Scientist: The target is a DUF302 domain-containing protein from Flavobacteriales, possibly a single domain of it: MLFNISNKNLKTEKQINDLVGKPFSLIENLKRGGIGSPKLFITRCSAAIYELLHVNESVKFCNIEIRPKGIIIGFQSRLEVYVLVIPFYKLVIFKHGNTVTFHIDHHYISIDSSKNSKGVKHFINKIEIEKEKNTPYSPLDMY

The starting design is a 64-residue minibinder: MNLDGYTPEERRAVLSAADVFEERGIYPTDEQARELLDILRAANAFPRPAAQRVARELLEEAAQ

Computed backbone of the complex, before any changes:
């Protein structure tokens, strides 16, 4: 689900927390060795996200935060801050070469991992581990 | 981290402790920075060496 979080809004914050859980505490962040991604460079995205990014003219990037029940993909366009909120049960990750694509419903964001493939691979593995913990049955993996 | 509203001493203490975490690629959120400040206050650990000692102790506790 796509949200504009440029201005603090308790209703939006509650919606996000209901979907993916509350942010991890400091101690939980330390125990997990970090819950945020490095800067990830966006190479492709679905129409609604593309319209927000105005990707025609400049390099665009995002960051990913792990939450108890999903992930949050944050990106900025002009003066606005947006988040794509993805519960683990809706998250599909495709990996093809150095491209990683995150899907939820009709939204997707593809990132290039070529400049930091080890760091990105490690972070994606963290996501997949958390997703598996939240799966009541072991579904087929997607490549 | 957004540290607006912190006193200079609070900002220095939090940044000193956070340097220990950031050396390991761990970046506190704004809310986690407030948690960190509460811990530093309870330990009376505002000088840089004391703040960094607290941060190392938190990392050790988190590891085991």
């Amino acid at each position: 689900m796509l949200f504009n979080i440029s201005n603090k809004n308790l209703k939006t914050e509650k919606q996000i927390n209901d979907l993916v859980g509350k942010p991890f505490s400091l101690i939980e962040n330390l125990k997990r060795g970090g819950i945020g991604s490095p800067k990830l460079f966006i190479t492709r995205c679905s129409a609604a996200i593309y319209e927000l990014l105005h990707v025609n003219e400049s390099v665009k990037f995002c960051n990913i935060e792990i939450r108890p029940k999903g992930i949050i993909i944050g990106f900025q366009s002009r003066l606005e801050v947006y988040v794509l909120v993805i519960p683990f049960y809706k998250l599909v990750i495709f990996k093809h070469g150095n491209t990683v694509t995150f899907h939820i419903d009709h939204h997707y964001i593809s990132i290039d991992s070529s400049k930091n493939s080890k760091g990105v691979k490690h972070f994606i593995n963290k996501i997949e581990i958390e997703k598996e913990k939240n799966t009541p049955y072991s579904p087929l993996d997607m490549y | 981290m957004n540290l607006d509203g912190y006193t200079p001493e609070e900002r220095r203490a939090v940044l000193s402790a956070a340097d220990v975490f950031e050396e390991r690629g761990i970046y506190p959120t704004d809310e986690q920075a407030r948690e960190l400040l509460d811990i530093l206050r309870a330990a009376n650990a505002f000088p840089r060496p004391a703040a960094q000692r607290v941060a190392r102790e938190l990392l050790e506790e988190a590891a085991q």

Where do they meet?

Colleague: The structures and binding outcomes here all come from computational prediction, not measurement. The site centres on target residues P23 to P38, where loops flank a short helix carrying the hydrophobic L26 and L30. Binder L36 rests against the first leucine, and F21, I26 and A62 surround the second. Binder Y27, Q32 and E35 supply hydrogen bonds.

Scientist: Each variant builds on the best design so far, the parent sequence. What does Q32W in binder helix 2 do?

Colleague: Predicted affinity falls sharply. The glutamine hydrogen-bonds to target N29 and the backbone of F24 and S25, while lying against L26. With tryptophan there is no reliable placement of the binder, perhaps because the bulky ring fits poorly in these surroundings.

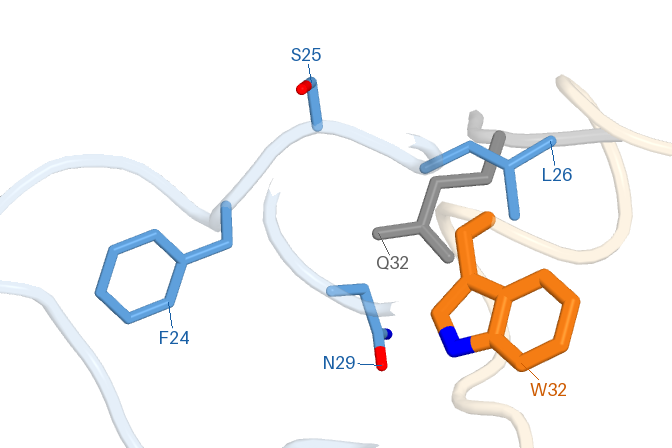
Q32W is shown with the old side chain gray, the new one orange, and target F24, S25, L26 and N29 blue. Here and below, any dashes link polar atoms that lie close in one sampled model; the description keeps to bonds found in a majority of the models.

Scientist: What about F21Q/I26V/L36Y/L58I, spread across all three helices and a loop?

Colleague: The modelled interface deteriorates severely, leaving no dependable pose. In the parent, F21 and I26 cover target L30, L36 meets L26, and L58 grazes I27 and L30. Reshaping this hydrophobic face probably disrupts packing, but no single replacement can be blamed.

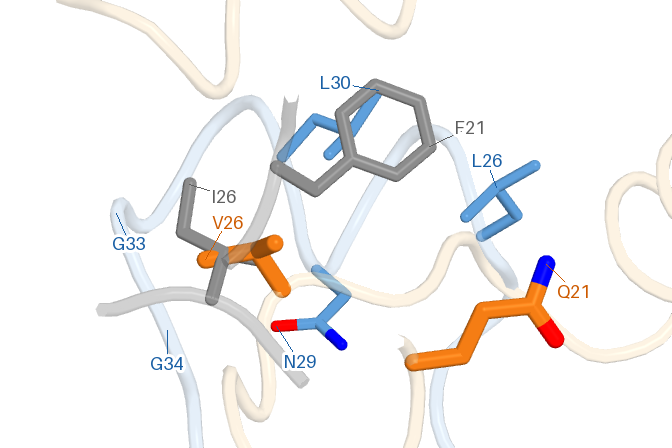
I26V and F21Q are overlaid on the parent's pose near target L30, G33 and G34.

Scientist: And F21V/Q32A/E35D/A62L, all in helices?

Colleague: It is predicted to weaken binding greatly, and the docking becomes uncertain. Alanine lacks Q32's hydrogen-bonding amide, aspartate shortens E35's reach toward the target L26 backbone, and the other replacements alter shapes beside target L30. Any could contribute.

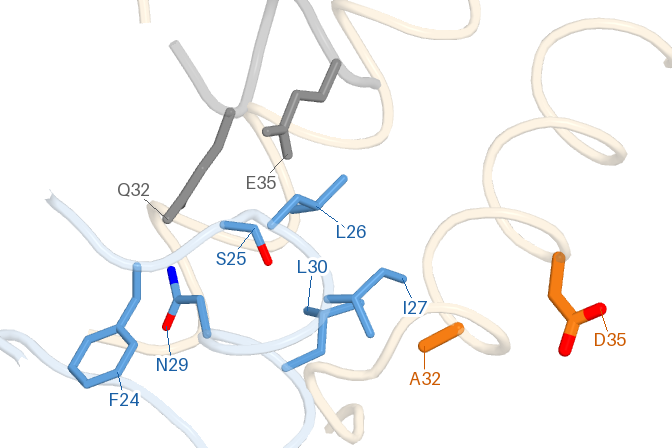
Q32A and E35D are overlaid on the parent's pose beside target F24, S25, L26 and N29.

Scientist: How does I26A fare, in the loop before helix 2?

Colleague: Predicted affinity drops steeply, with no trustworthy arrangement of the chains. Isoleucine lies against target L30, G33 and G34. Glycines let a side chain approach closely, and alanine is probably too short to fill that space.

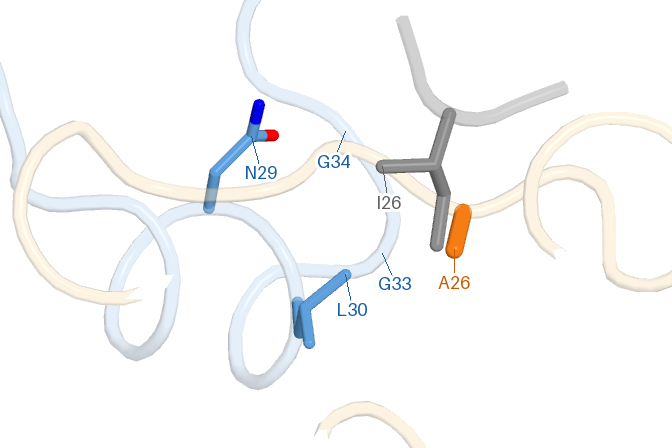
I26A is superposed on the parent's pose near target L30, G33 and G34.

Scientist: Suppose we take P28W/E35I/I39W/A62Q, in that loop and helices 2 and 3?

Colleague: Modelled binding is much weaker, and the pose is unresolved. Isoleucine cannot reproduce E35's hydrogen bond, and glutamine adds bulk beside target L30 and K31. P28 and I39 only brush target N29 and L26, respectively, so tryptophans might crowd them. These effects cannot be separated.

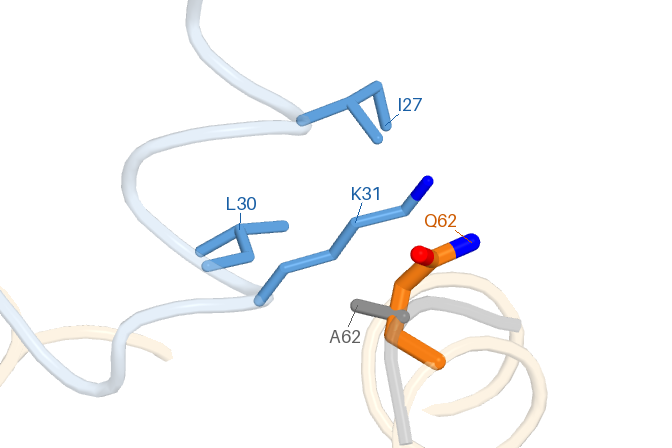
A62Q is overlaid on the parent's pose beside target I27, L30 and K31.

Scientist: What happens with Q32N/E35M/I39W/A62K, in helices 2 and 3?

Colleague: Predicted affinity again falls a long way, without a credible pose. Shortening Q32 and removing E35's carboxylate may disturb their bonds to the target backbone, while lysine might repel target K31.

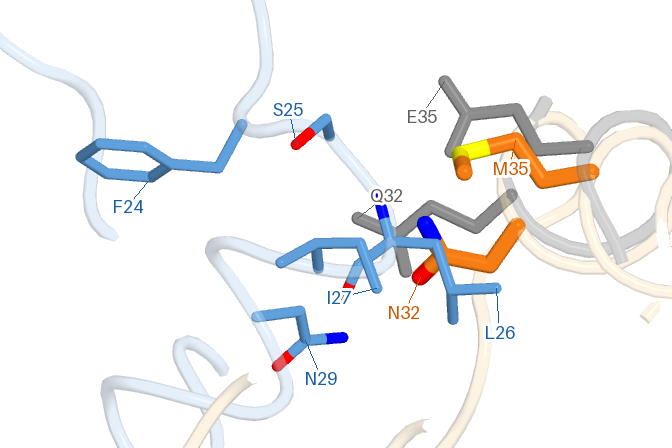
Q32N and E35M are superposed on the parent's pose near target F24, S25, L26 and N29.

Scientist: And A62G alone, near the end of helix 3?

Colleague: That is predicted to weaken binding. Alanine's methyl nestles against target L30 and K31, whereas glycine merely skims K31. Lost packing is a likely cause, and glycine may also loosen the helix.

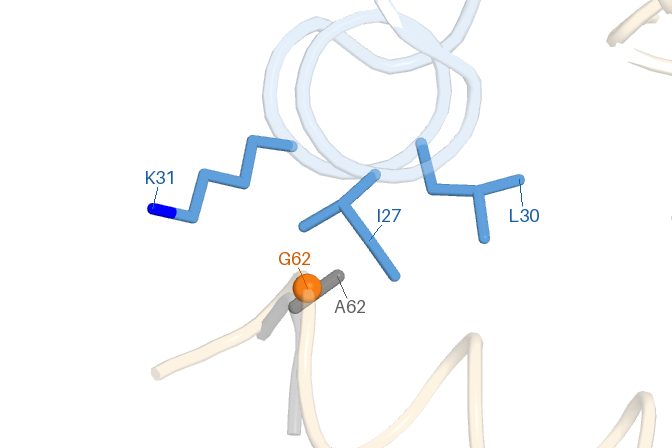
A62G is shown beside target I27, L30 and K31.

Scientist: What does E35N do in helix 2?

Colleague: The modelled interface deteriorates, and the binder's placement becomes doubtful. Glutamate lies along target S25 and L26 and hydrogen-bonds to the L26 backbone. A carboxylate suits the exposed amides at a helix's start, which shorter, neutral asparagine may serve less well.

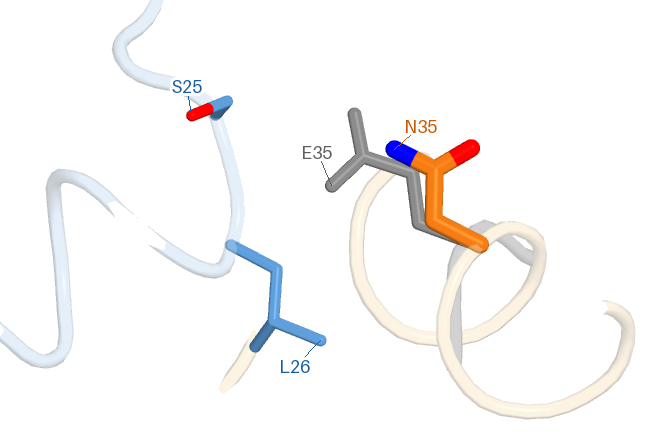
E35N is overlaid on the parent's pose beside target S25 and L26.

Scientist: And E31H, earlier in that helix?

Colleague: Predicted affinity rises. Glutamate has no consistent partner on the target, but histidine settles against P23. Laying a flat ring on proline plausibly extends the interface. E31H is carried into the parent sequence.

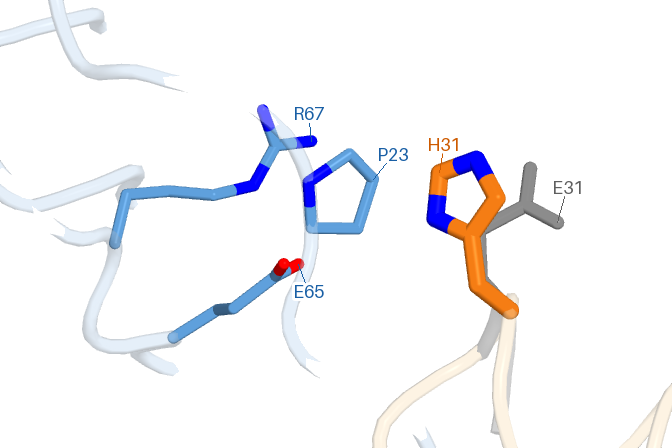
E31H appears with target P23, E65 and R67, the earlier binder laid onto the new pose.

Scientist: How about D4P/F21Y/D30L/A62V, spanning the opening loop and all three helices?

Colleague: It is predicted to weaken binding substantially. Tyrosine keeps phenylalanine's contact with target L30, valine adds one with I27, proline loses a faint touch on Q76, and binder position 30 stays off the interface. The contacts don't explain so large a loss.

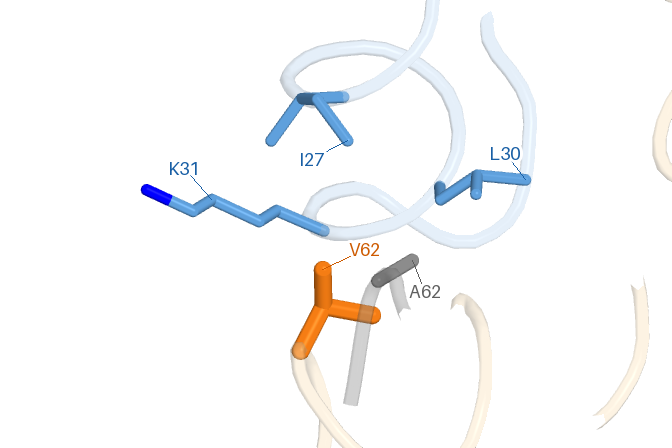
A62V is shown with target I27, L30 and K31.

Scientist: What does Q32W do now that the parent carries H31?

Colleague: Predicted affinity falls. Tryptophan leans on target L26 but makes none of glutamine's hydrogen bonds, a likely cost. Binder Y27 also loses its backbone bond to target N29, and binder R34 comes near the similarly positive target K8.

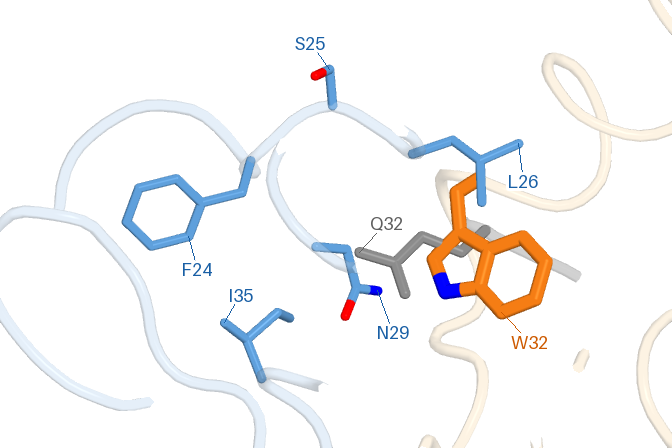
Q32W is shown among target F24, S25, L26, N29 and I35.

Scientist: And A17V, in helix 1?

Colleague: Expected binding is essentially unchanged, so the parent stays. Neither side chain makes lasting contact with the target, so the extra bulk apparently has nothing to engage.

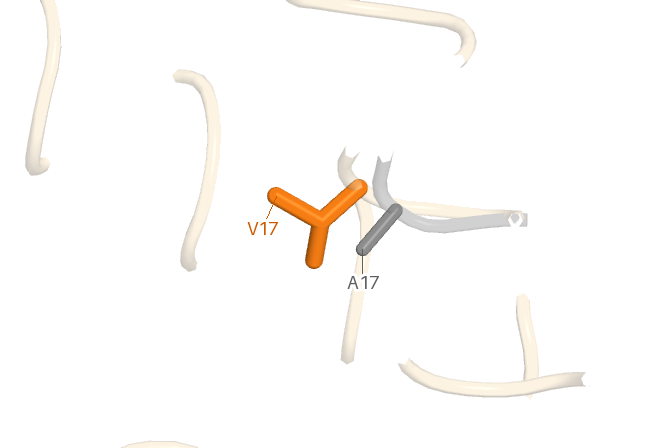
A17V is shown with no target residue close enough to draw.

Scientist: What comes of E61W, in helix 3?

Colleague: Predicted affinity holds about level. Glutamate scarcely reaches target I27, whereas tryptophan rests against it. Covering more of this edge seems to offer little, and the replacement is not kept.

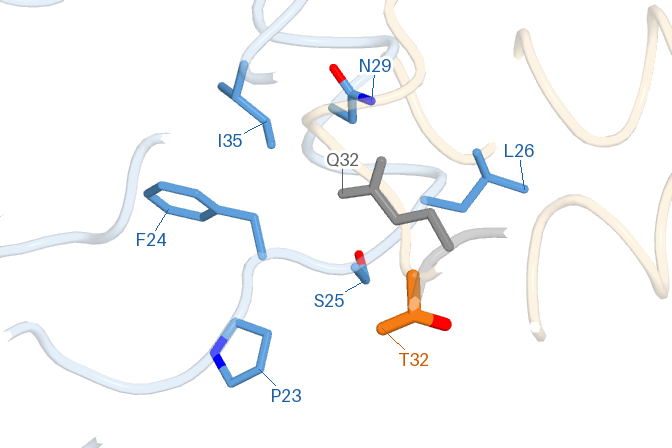
E61W is shown beside target I27.

Scientist: Sorry, before E61W I skip over Q32T, in helix 2.

Let me restate these variants in their proper order.

Colleague: Q32T is predicted to weaken binding greatly, leaving no convincing pose. Threonine is polar but short and branched, so it probably cannot reach target N29 and the F24 and S25 backbone as glutamine does.

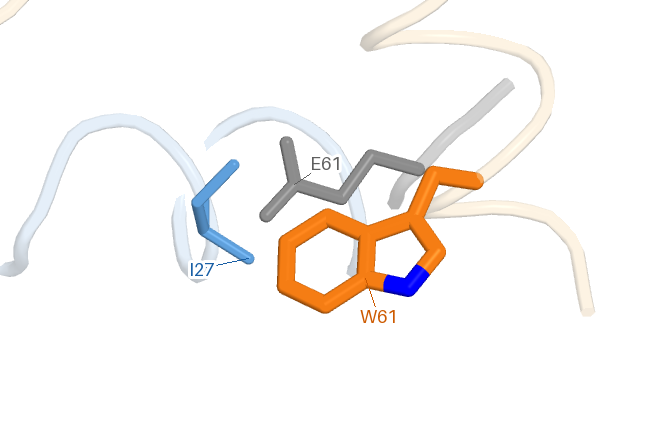
E61W is shown beside target I27.

Scientist: And L58M, in helix 3?

Colleague: Modelled binding stays about the same, and the parent keeps leucine. Methionine turns glancing contacts with target L26 and L30 into fuller packing but loses the touch on I27. Either hydrophobic side chain seems adequate.

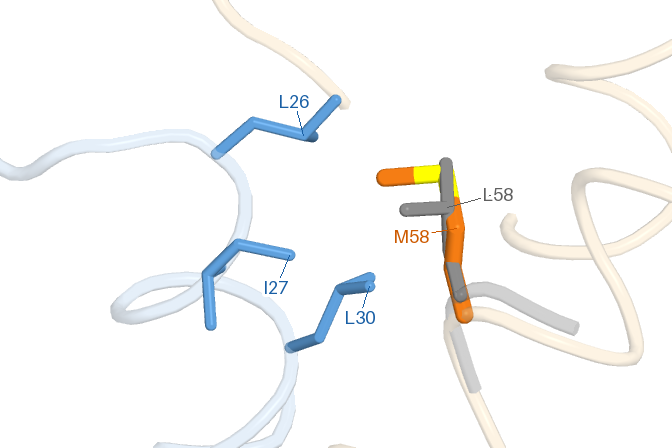
L58M is shown with target L26, I27 and L30.

Scientist: What about L36K, in helix 2?

Colleague: The modelled interface deteriorates badly, and the binder has no well-defined position. Leucine makes a nonpolar contact with target L26, where lysine would probably bury an unpaired charge.

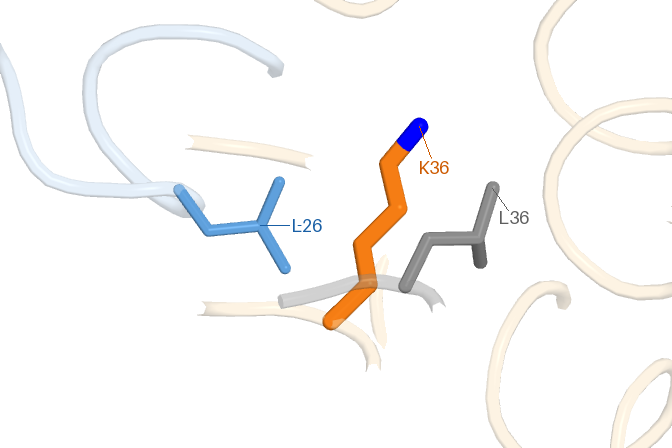
L36K is shown beside target L26.

Scientist: And N2S/D4E/P28L/Q32W, in the loops and helix 2?

Colleague: Predicted affinity rises sharply, and this becomes the parent sequence. Like glutamine, W32 hydrogen-bonds to the target F24 and S25 backbone and contacts L26 and N29. It gives up the hydrogen bond to N29 but extends over target I35, G36 and E65. Binder T29 and H31 gain hydrogen bonds to E65 as well.

Binder L28 brushes target L26 and N29, where proline grazes only N29, while S2 and E4 lose faint contacts around target Q76. Since Q32W alone lowers predicted affinity in the same parent, its companions matter. Replacing the rigid proline may let the loop accommodate the ring, but no variant isolates that.

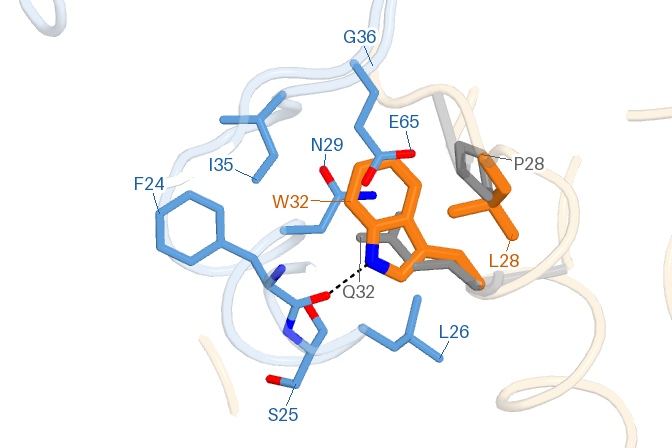
Q32W and P28L are shown with target F24, S25, L26, N29, I35, G36 and E65.

Scientist: Which design is best overall?

Colleague: The one carrying N2S/D4E/P28L/E31H/Q32W, with a confidently modelled interface and much stronger predicted binding than the start: MSLEGYTPEERRAVLSAADVFEERGIYLTDHWARELLDILRAANAFPRPAAQRVARELLEEAAQ

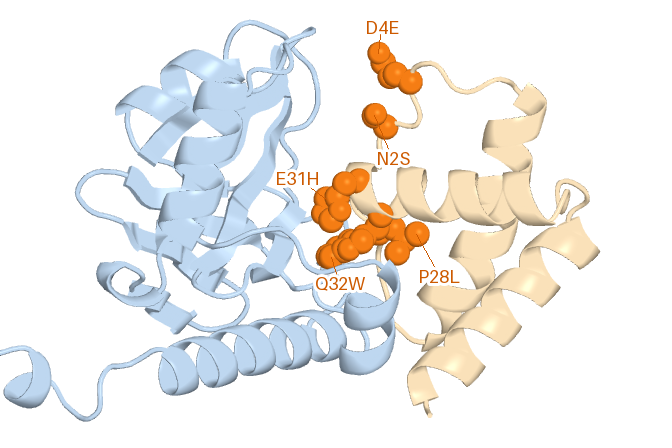
The final complex has the target pale blue, the binder pale orange, and side chains differing from the start as orange spheres.

Scientist: So what does this target want from a binder?

Colleague: The predictions favor hydrophobic cover for target L26 and L30, supplied by binder F21, I26, L36, L59 and a small A62. Around that, they favor E35 bonding to the target backbone, the Y27 backbone bonding to target N29, H31 against target P23, and T29 and H31 as partners for target E65. Position 32 needs to reach the target F24 and S25 backbone, using glutamine or, alongside the accompanying loop replacements, tryptophan. They argue against shortening binder residues 26, 32 or 35, putting lysine at 36 or glycine at 62, and introducing W32 by itself.